Scientist: The target is nitrogen assimilation regulatory protein from Fundidesulfovibrio: MATAASNPPTVILADRNRHIRELLAREFAREGYAVKGCGLGREAALLAAAEGDILVVDGELPDMDAGRVVSEVRRVRPGLPVAVYAHEEDEARPCLGQPMVFYVPKRDDPAGLVKAVLEALRARPTGPAG

The starting binder is a nanobody, numbered sequentially: QVQLVESGGGLVQAGGSLRLSCAASGSISNIYLMGWYRQAPGKQRELVAAIMDTGTTYYADSVKGRFTISRDNAKNTVYLQMNSLKPGDTAVYYCNLIMVRGLKAYTYWGQGTQVTVSS

In silico complex, binder last:
Amino acid sequence: MATAASNPPTVILADRNRHIRELLAREFAREGYAVKGCGLGREAALLAAAEGDILVVDGELPDMDAGRVVSEVRRVRPGLPVAVYAHEEDEARPCLGQPMVFYVPKRDDPAGLVKAVLEALRARPTGPAG
Amino acid sequence: QVQLVESGGGLVQAGGSLRLSCAASGSISNIYLMGWYRQAPGKQRELVAAIMDTGTTYYADSVKGRFTISRDNAKNTVYLQMNSLKPGDTAVYYCNLIMVRGLKAYTYWGQGTQVTVSS
């Protein structure tokens, strides 16, 4: 019996701003993706360990550097794609030495992030039969 | 090899409480995360609550304030206290853990336990 991998990908979204998380969740939902949002780095590490197909992490979280979040996730999900969403690439630099980590610049329009996440999900290896 | 055994499910009236337990046995090492998922008929499995080895917890919005996750590291057991149960909490509940051994992580699932909340 083939396992169905037809469930929509889940985006783990870590951003301190609840309004931005809600807006992005609606944008991803239009593309058929599920979103699990959180405001803290320690929550992001937990959620990305437990589920999700990509982690989108703000470069500035109140409790943890994004690099620490990525390091924690890599302990248990070495192949999970991570997009670091930040105003400047320098904010993402501590994370970029790790595989499957992408910088996505913050803009006024979230369409760039949505596109980057979709591209990252297409680039990842597909699971068995699915 | 690790086995997870869930218990504590059953039938309960709305407003009632149940406590789920999930005991891990076998070759146990560092348990990084333990959690509970649920799946109602015709719906996707969803994460309900989880707890990390650091004590960080997560709760789905639908259960915050009503459910409490805890773990007993000496017994390699995770608990889910479910209070103020609603018919919408009806589902099969699955225990899950992630164990780290050396440089690798391993994920295990329990068999599931039915929770039914009658109105």

All structures and binding changes here are computed predictions, not measurements.

The first trial is Y58G in CDR2, where the tyrosine rests against the target's L46 and L47. Is it worth synthesizing for tighter binding?

Colleague: No, it is predicted to bind far worse, and no reliable pose emerges. Glycine has no side chain, so those helix leucines probably lose an important hydrophobic cover.

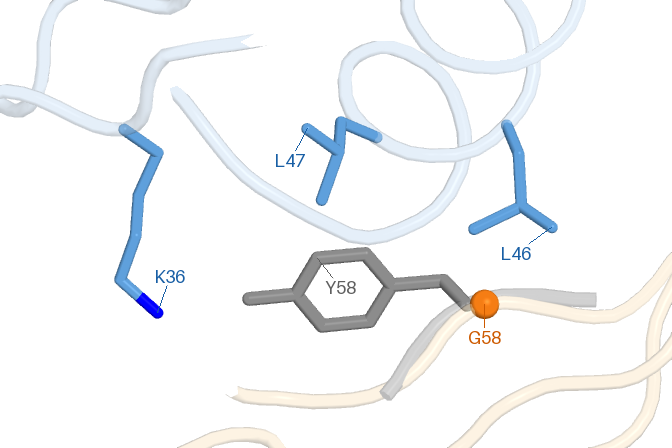
Y58G laid onto the earlier pose near target K36, L46 and L47, with the old side chain gray, the new residue orange and the target's residues blue. Throughout, dashed lines are the polar contacts of just the one model drawn; a bond that most other predictions lack is treated as absent in the text.

Scientist: M52, also in CDR2, touches the target's L46. If we introduce M52W, should we expect an improvement?

Colleague: No, expect a steep decline. The binder can't be placed with confidence. Tryptophan's rigid double ring may be hard to fit where flexible methionine sits.

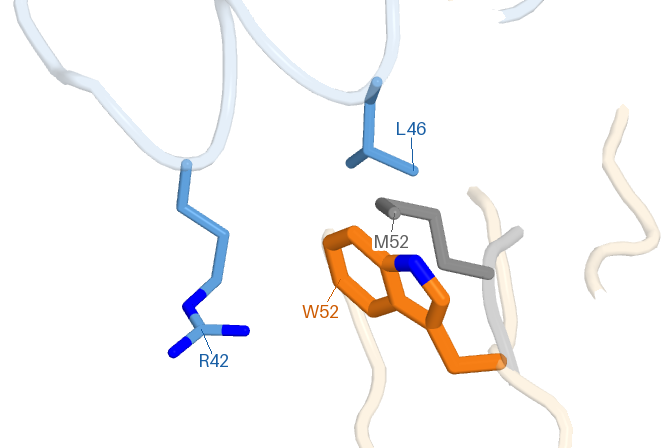
M52W beside target R42 and L46.

Scientist: Take Y32L+L33W+M52I+T56Q. In CDR1, Y32 hydrogen-bonds to target E72 and touches R75 and V76, while L33 meets target L46 and A50. M52 contacts L46, and T56 contacts R42 and L46. Plainly, does this help or harm?

Colleague: It harms predicted binding severely, leaving no dependable pose. Contacts with both target helices change at once, so no single mutation can be blamed.

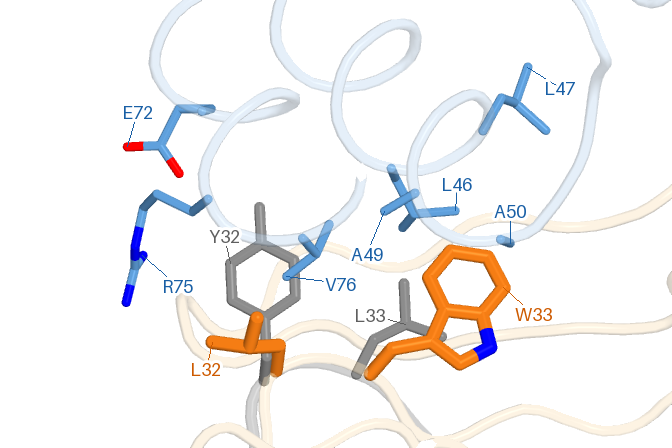
Y32L and L33W laid onto the earlier pose, near target L46, A50, E72, R75 and V76.

Scientist: What about Y32E alone, replacing that tyrosine against E72, R75 and V76? Is it worth making?

Colleague: No, modelled binding is much weaker. The glutamate forms a salt bridge with R75 and still touches V76, but the bond to E72 goes. The charge pair probably can't repay the lost ring, especially with acidic E72 nearby.

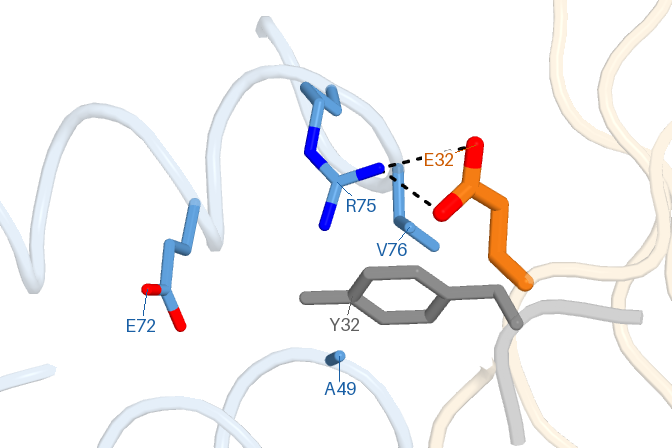
Y32E among target E72, R75 and V76.

Scientist: Should we expect a gain from M52V, shortening the side chain against target L46?

Colleague: No, expect a large loss. Valine still reaches L46, but the binder's Y32 loses its hydrogen bond to E72. A short, branched residue may fill the space poorly and alter how the binder sits.

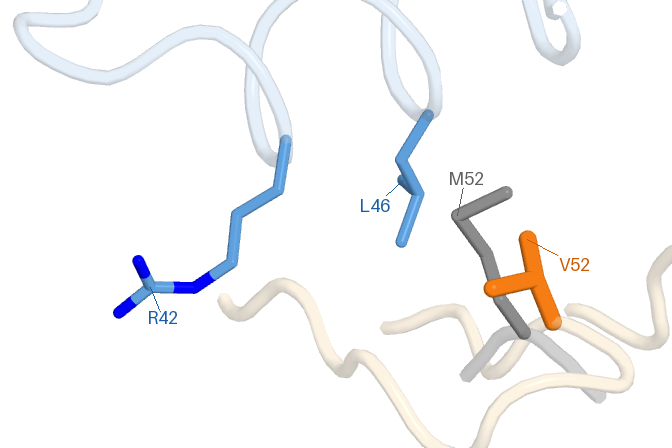
M52V next to target R42 and L46.

Scientist: Does Y58W help or harm, given the tyrosine's contact with the target's L46 and L47?

Colleague: It helps in the prediction and becomes the incumbent. Tryptophan keeps both leucine contacts, and its broader ring plausibly covers them better. Elsewhere, the binder's Y32 gains a hydrogen bond to the E72 backbone, while T56 leaves L46.

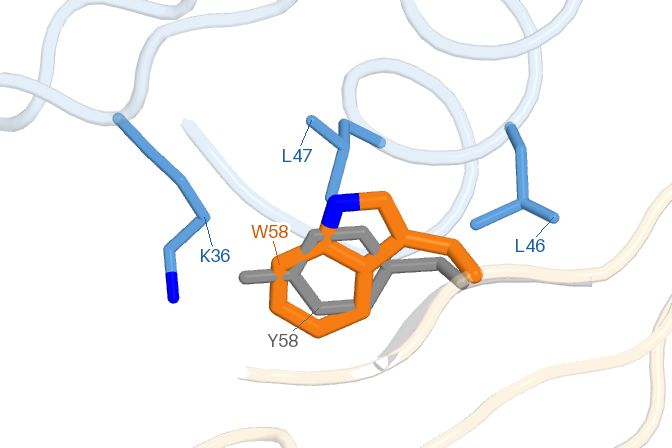
Y58W with target K36, L46 and L47.

Scientist: On that incumbent, is M52D+D53E+K104L+T107S worth synthesizing? M52 touches target L46, D53 grazes R75, and K104 and T107 in CDR3 make no lasting contact.

Colleague: No, it is predicted to bind much worse. D52 pairs with target R42 instead of covering L46, and the other new residues have no stable partner. The binder shifts, gaining framework contacts with target K36 and E51 but losing hydrogen bonds from its Y32, Y37 and Q44. Uncovering L46 may be costly, though this trial doesn't isolate that.

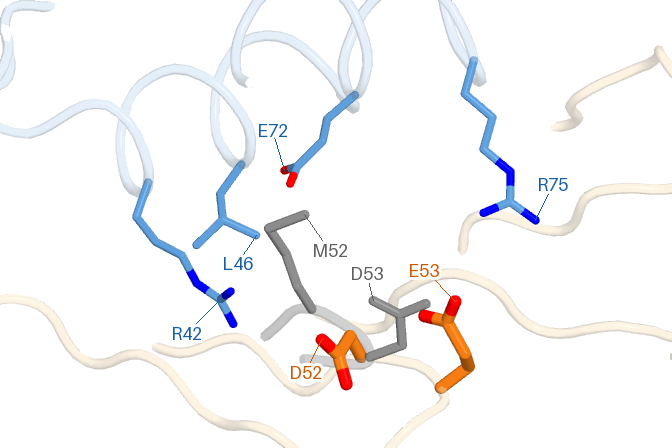
M52D and D53E near target R42, L46 and R75.

Scientist: V100 in CDR3 only brushes the target's R75 and V76. Would V100I improve things?

Colleague: Expect no meaningful change, so the incumbent stays. Isoleucine makes fuller contact with both residues, but its extra carbon apparently adds too little by itself.

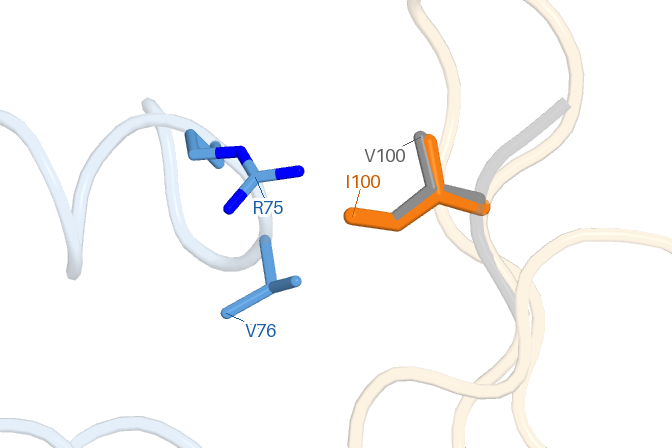
V100I beside target R75 and V76.

Scientist: Give me a plain verdict on W58R+I98K+V100L+A105W. W58 covers the target's L46 and L47. In CDR3, I98 and A105 touch V76, and V100 skims R75 and V76.

Colleague: It does heavy harm to predicted binding, with no trustworthy pose. Positive charges against hydrophobic patches and added bulk near V76 are all plausible causes, but they can't be separated.

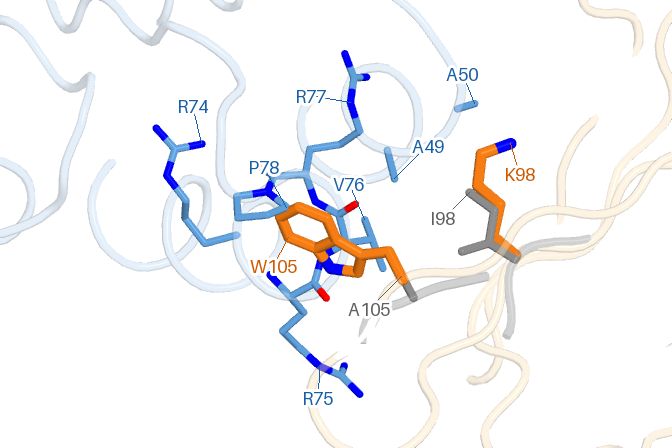
A105W and I98K laid onto the earlier pose, near target A49, A50, R75 and V76.

Scientist: Is M52Y worth making on this incumbent, where the methionine lies against target L46?

Colleague: No, the prediction is far worse. With no credible pose, there are no contacts to explain why tyrosine fares badly in this sequence.

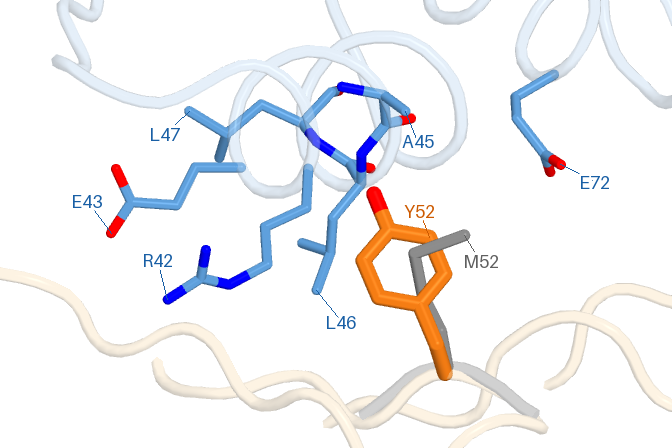
M52Y laid onto the earlier pose, near target R42, E43 and L46.

Scientist: T56 in CDR2 leans on the target's R42. Should we expect T56D to do better?

Colleague: No, expect a sharp decline. Aspartate only grazes R42 and L46 and forms no salt bridge. It probably gives up threonine's snug contact and brings in a charge that gains no partner.

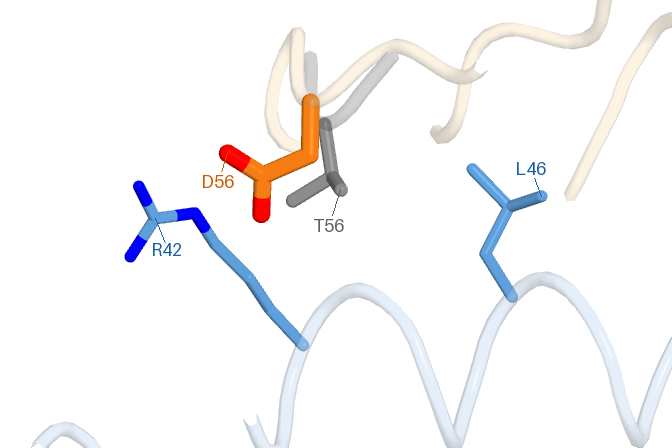
T56D near target R42 and L46.

Scientist: Does V100I+L103P+A105S+T107N, all in CDR3, help or harm? V100 brushes target R75 and V76, A105 touches V76, and L103 and T107 have no regular partner.

Colleague: It helps modelled binding, and the whole set carries into the new incumbent. I100 settles against R75 and V76, while S105 keeps the V76 contact and hydrogen-bonds to its backbone. P103 and N107 make no persistent contact. The new bond, or a loop stiffened by proline, could contribute. V100I alone changes little, and the others aren't isolated.

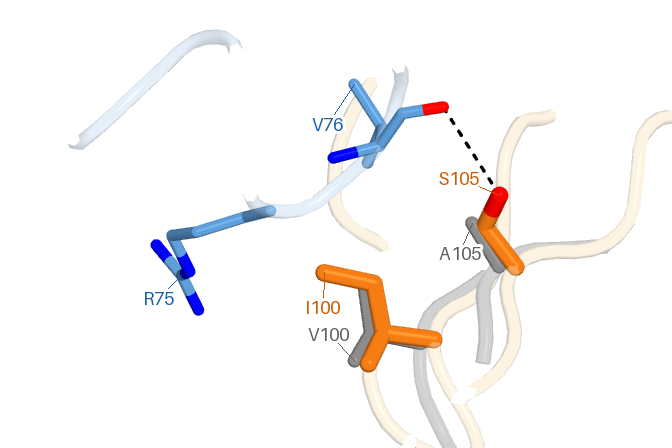
A105S and V100I with target R75 and V76.

Scientist: The binder's I98 sits against target V76. Is I98Y worth synthesizing?

Colleague: No, computed binding falls a long way. Tyrosine still touches V76, but the binder's I100 loses that contact, Y32 loses a bond to E72, and L33 moves from target L46 to A49. The ring probably crowds its neighbours out of place.

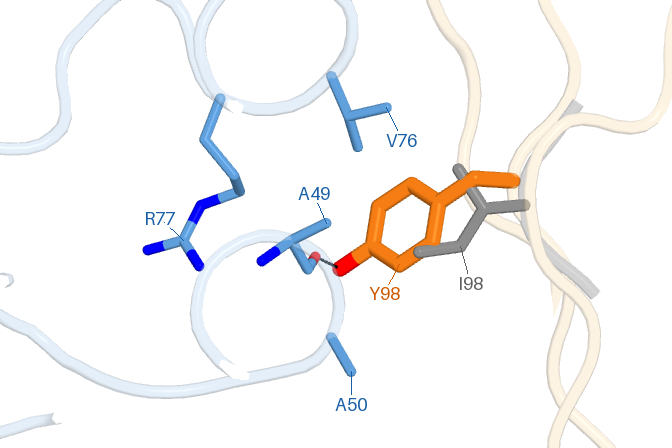
I98Y among target A49, A50 and V76.

Scientist: T57 in CDR2 has only glancing contact with target L46. Should T57S improve the binder?

Colleague: No, expect about the same binding, and the incumbent keeps its threonine. Serine is just as distant from L46, though the binder's L33 picks up target A49. The methyl group seems to matter little here.

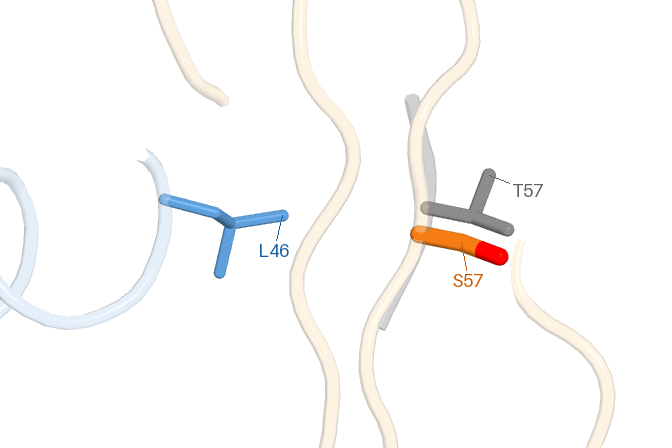
T57S near target L46.

Scientist: Consider N30Q+Y32W+A50S+I100V. N30 in CDR1 grazes target R75. Y32 touches A49, R75 and V76 and bonds to E72's side chain and backbone. The binder's A50 meets target L46, and I100 meets R75 and V76. Help or harm?

Colleague: Serious harm is predicted, and the pose becomes uncertain. Tryptophan may not fit Y32's niche, or serine may be too polar beside L46, but neither is tested alone.

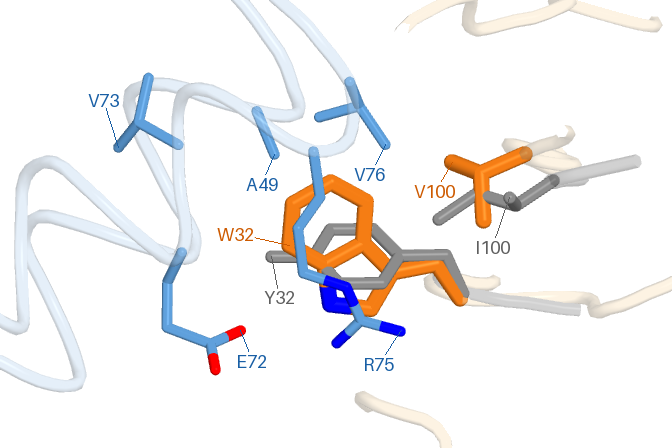
Y32W and I100V laid onto the earlier pose, near target A49, E72, R75 and V76.

Scientist: Is W58Y+P103L+S105A+Y106S worth making? W58 now contacts the target's K36, L46 and L47. S105 touches V76 and bonds to its backbone, while P103 and Y106 stay mostly clear of the target.

Colleague: No, it is predicted to bind worse. Y58 keeps the leucines and hydrogen-bonds to K36, but A105 has no hydroxyl for the backbone bond. The binder's Y32 loses R75 and the E72 backbone, while I98 gains A49. This fits the value of W58 and S105 without singling out either.

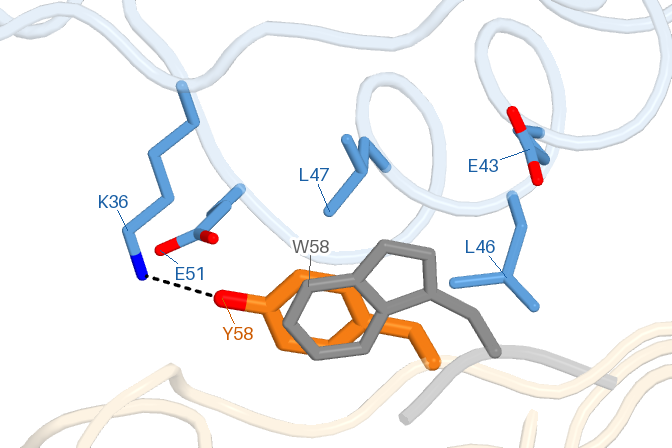
W58Y with target K36, L46 and L47.

Scientist: Should we expect better from Y32F+L33F+T57Y+I100L? Y32 bonds to target E72 and touches A49, R75 and V76. L33 contacts L46, T57 skims it, and I100 contacts R75 and V76.

Colleague: No, expect a major decline. F32 keeps the ring's contacts but can't hydrogen-bond to E72. F33 reaches target L46 and A50, Y57 stays peripheral, and L100 pulls back. The binder's D53 gains a salt bridge with R75, yet W58 loses K36, I98 loses V76, and S105 loses its backbone bond. The loosened hold around V76 may outweigh the gains, with no one mutation clearly responsible.

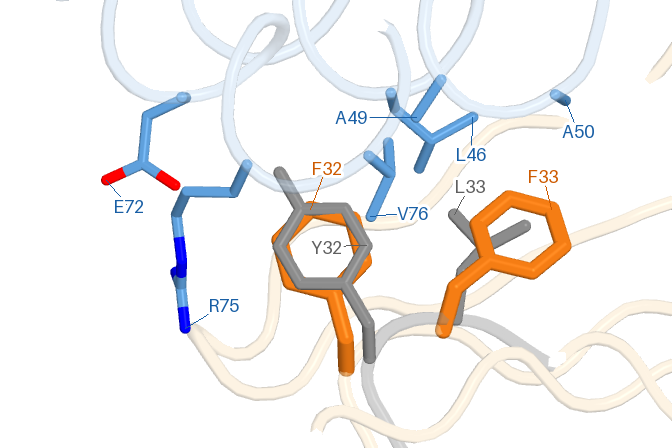
Y32F and L33F near target L46, A50, E72, R75 and V76.

Scientist: And M52Y on the present incumbent, where methionine still touches target L46? Does it help or harm?

Colleague: It helps predicted binding and becomes the incumbent. Tyrosine keeps L46 and hydrogen-bonds to target R42. The pose shifts: the binder's framework Q44 and R45 engage the target strand at V35 and K36, while Y32 loses its bonds to E72 and Y37 its bond to the target's A50 backbone. The same mutation fares badly before the CDR3 changes, so those probably let the binder settle in a way that accommodates the ring.

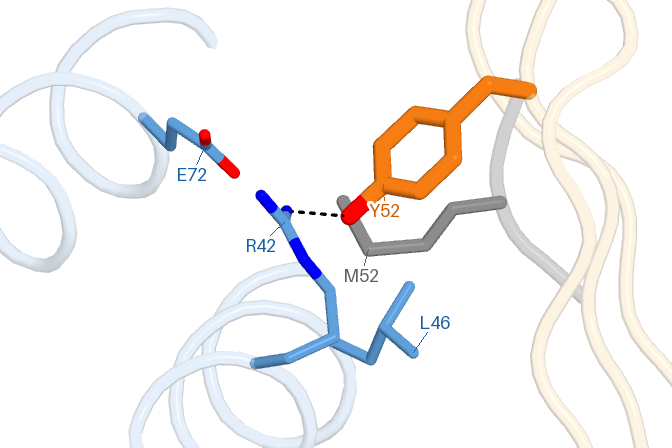
M52Y with target R42, L46 and E72.

Scientist: Which design is best overall?

Colleague: That one, carrying M52Y+Y58W+V100I+L103P+A105S+T107N. It has a confidently modelled interface and is predicted to bind far better than the start: QVQLVESGGGLVQAGGSLRLSCAASGSISNIYLMGWYRQAPGKQRELVAAIYDTGTTWYADSVKGRFTISRDNAKNTVYLQMNSLKPGDTAVYYCNLIMIRGPKSYNYWGQGTQVTVSS

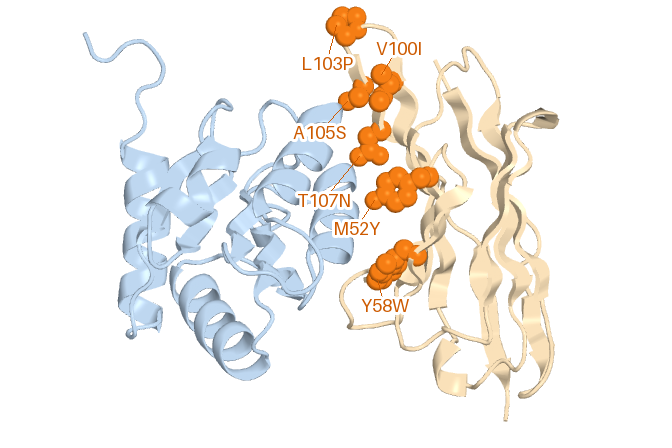
The whole final complex, with the target pale blue, the binder pale orange and side chains that differ from the start as orange spheres.

Scientist: What does this target want from a binder?

Colleague: The predictions favor hydrophobic cover on two helices, edged with hydrogen bonds. Target L46 is ringed by the binder's L33, L47, A50, Y52 and W58. Position 58 favors a broad aromatic, which in the final pose also meets R42 and E43. Position 52 favors a side chain long enough to cover L46: methionine, or tyrosine alongside the revised CDR3.

Around target R75 and V76, they favor tyrosine at 32, whose ring remains in contact even when its E72 bonds go, aliphatic residues at 98 and 100, and a small hydrogen-bond donor such as serine at 105. At the edges, the binder's N107 bonds to the target's A50 backbone, Q44 bonds to the V35 backbone, and R45 pairs with E51.

They disfavor stripping the side chain at 58, valine or tryptophan at 52, tyrosine at 98, and acids at 32 or 56, even with a target arginine close by. And as M52Y shows, a mutation's predicted value can reverse when the rest of the binder changes.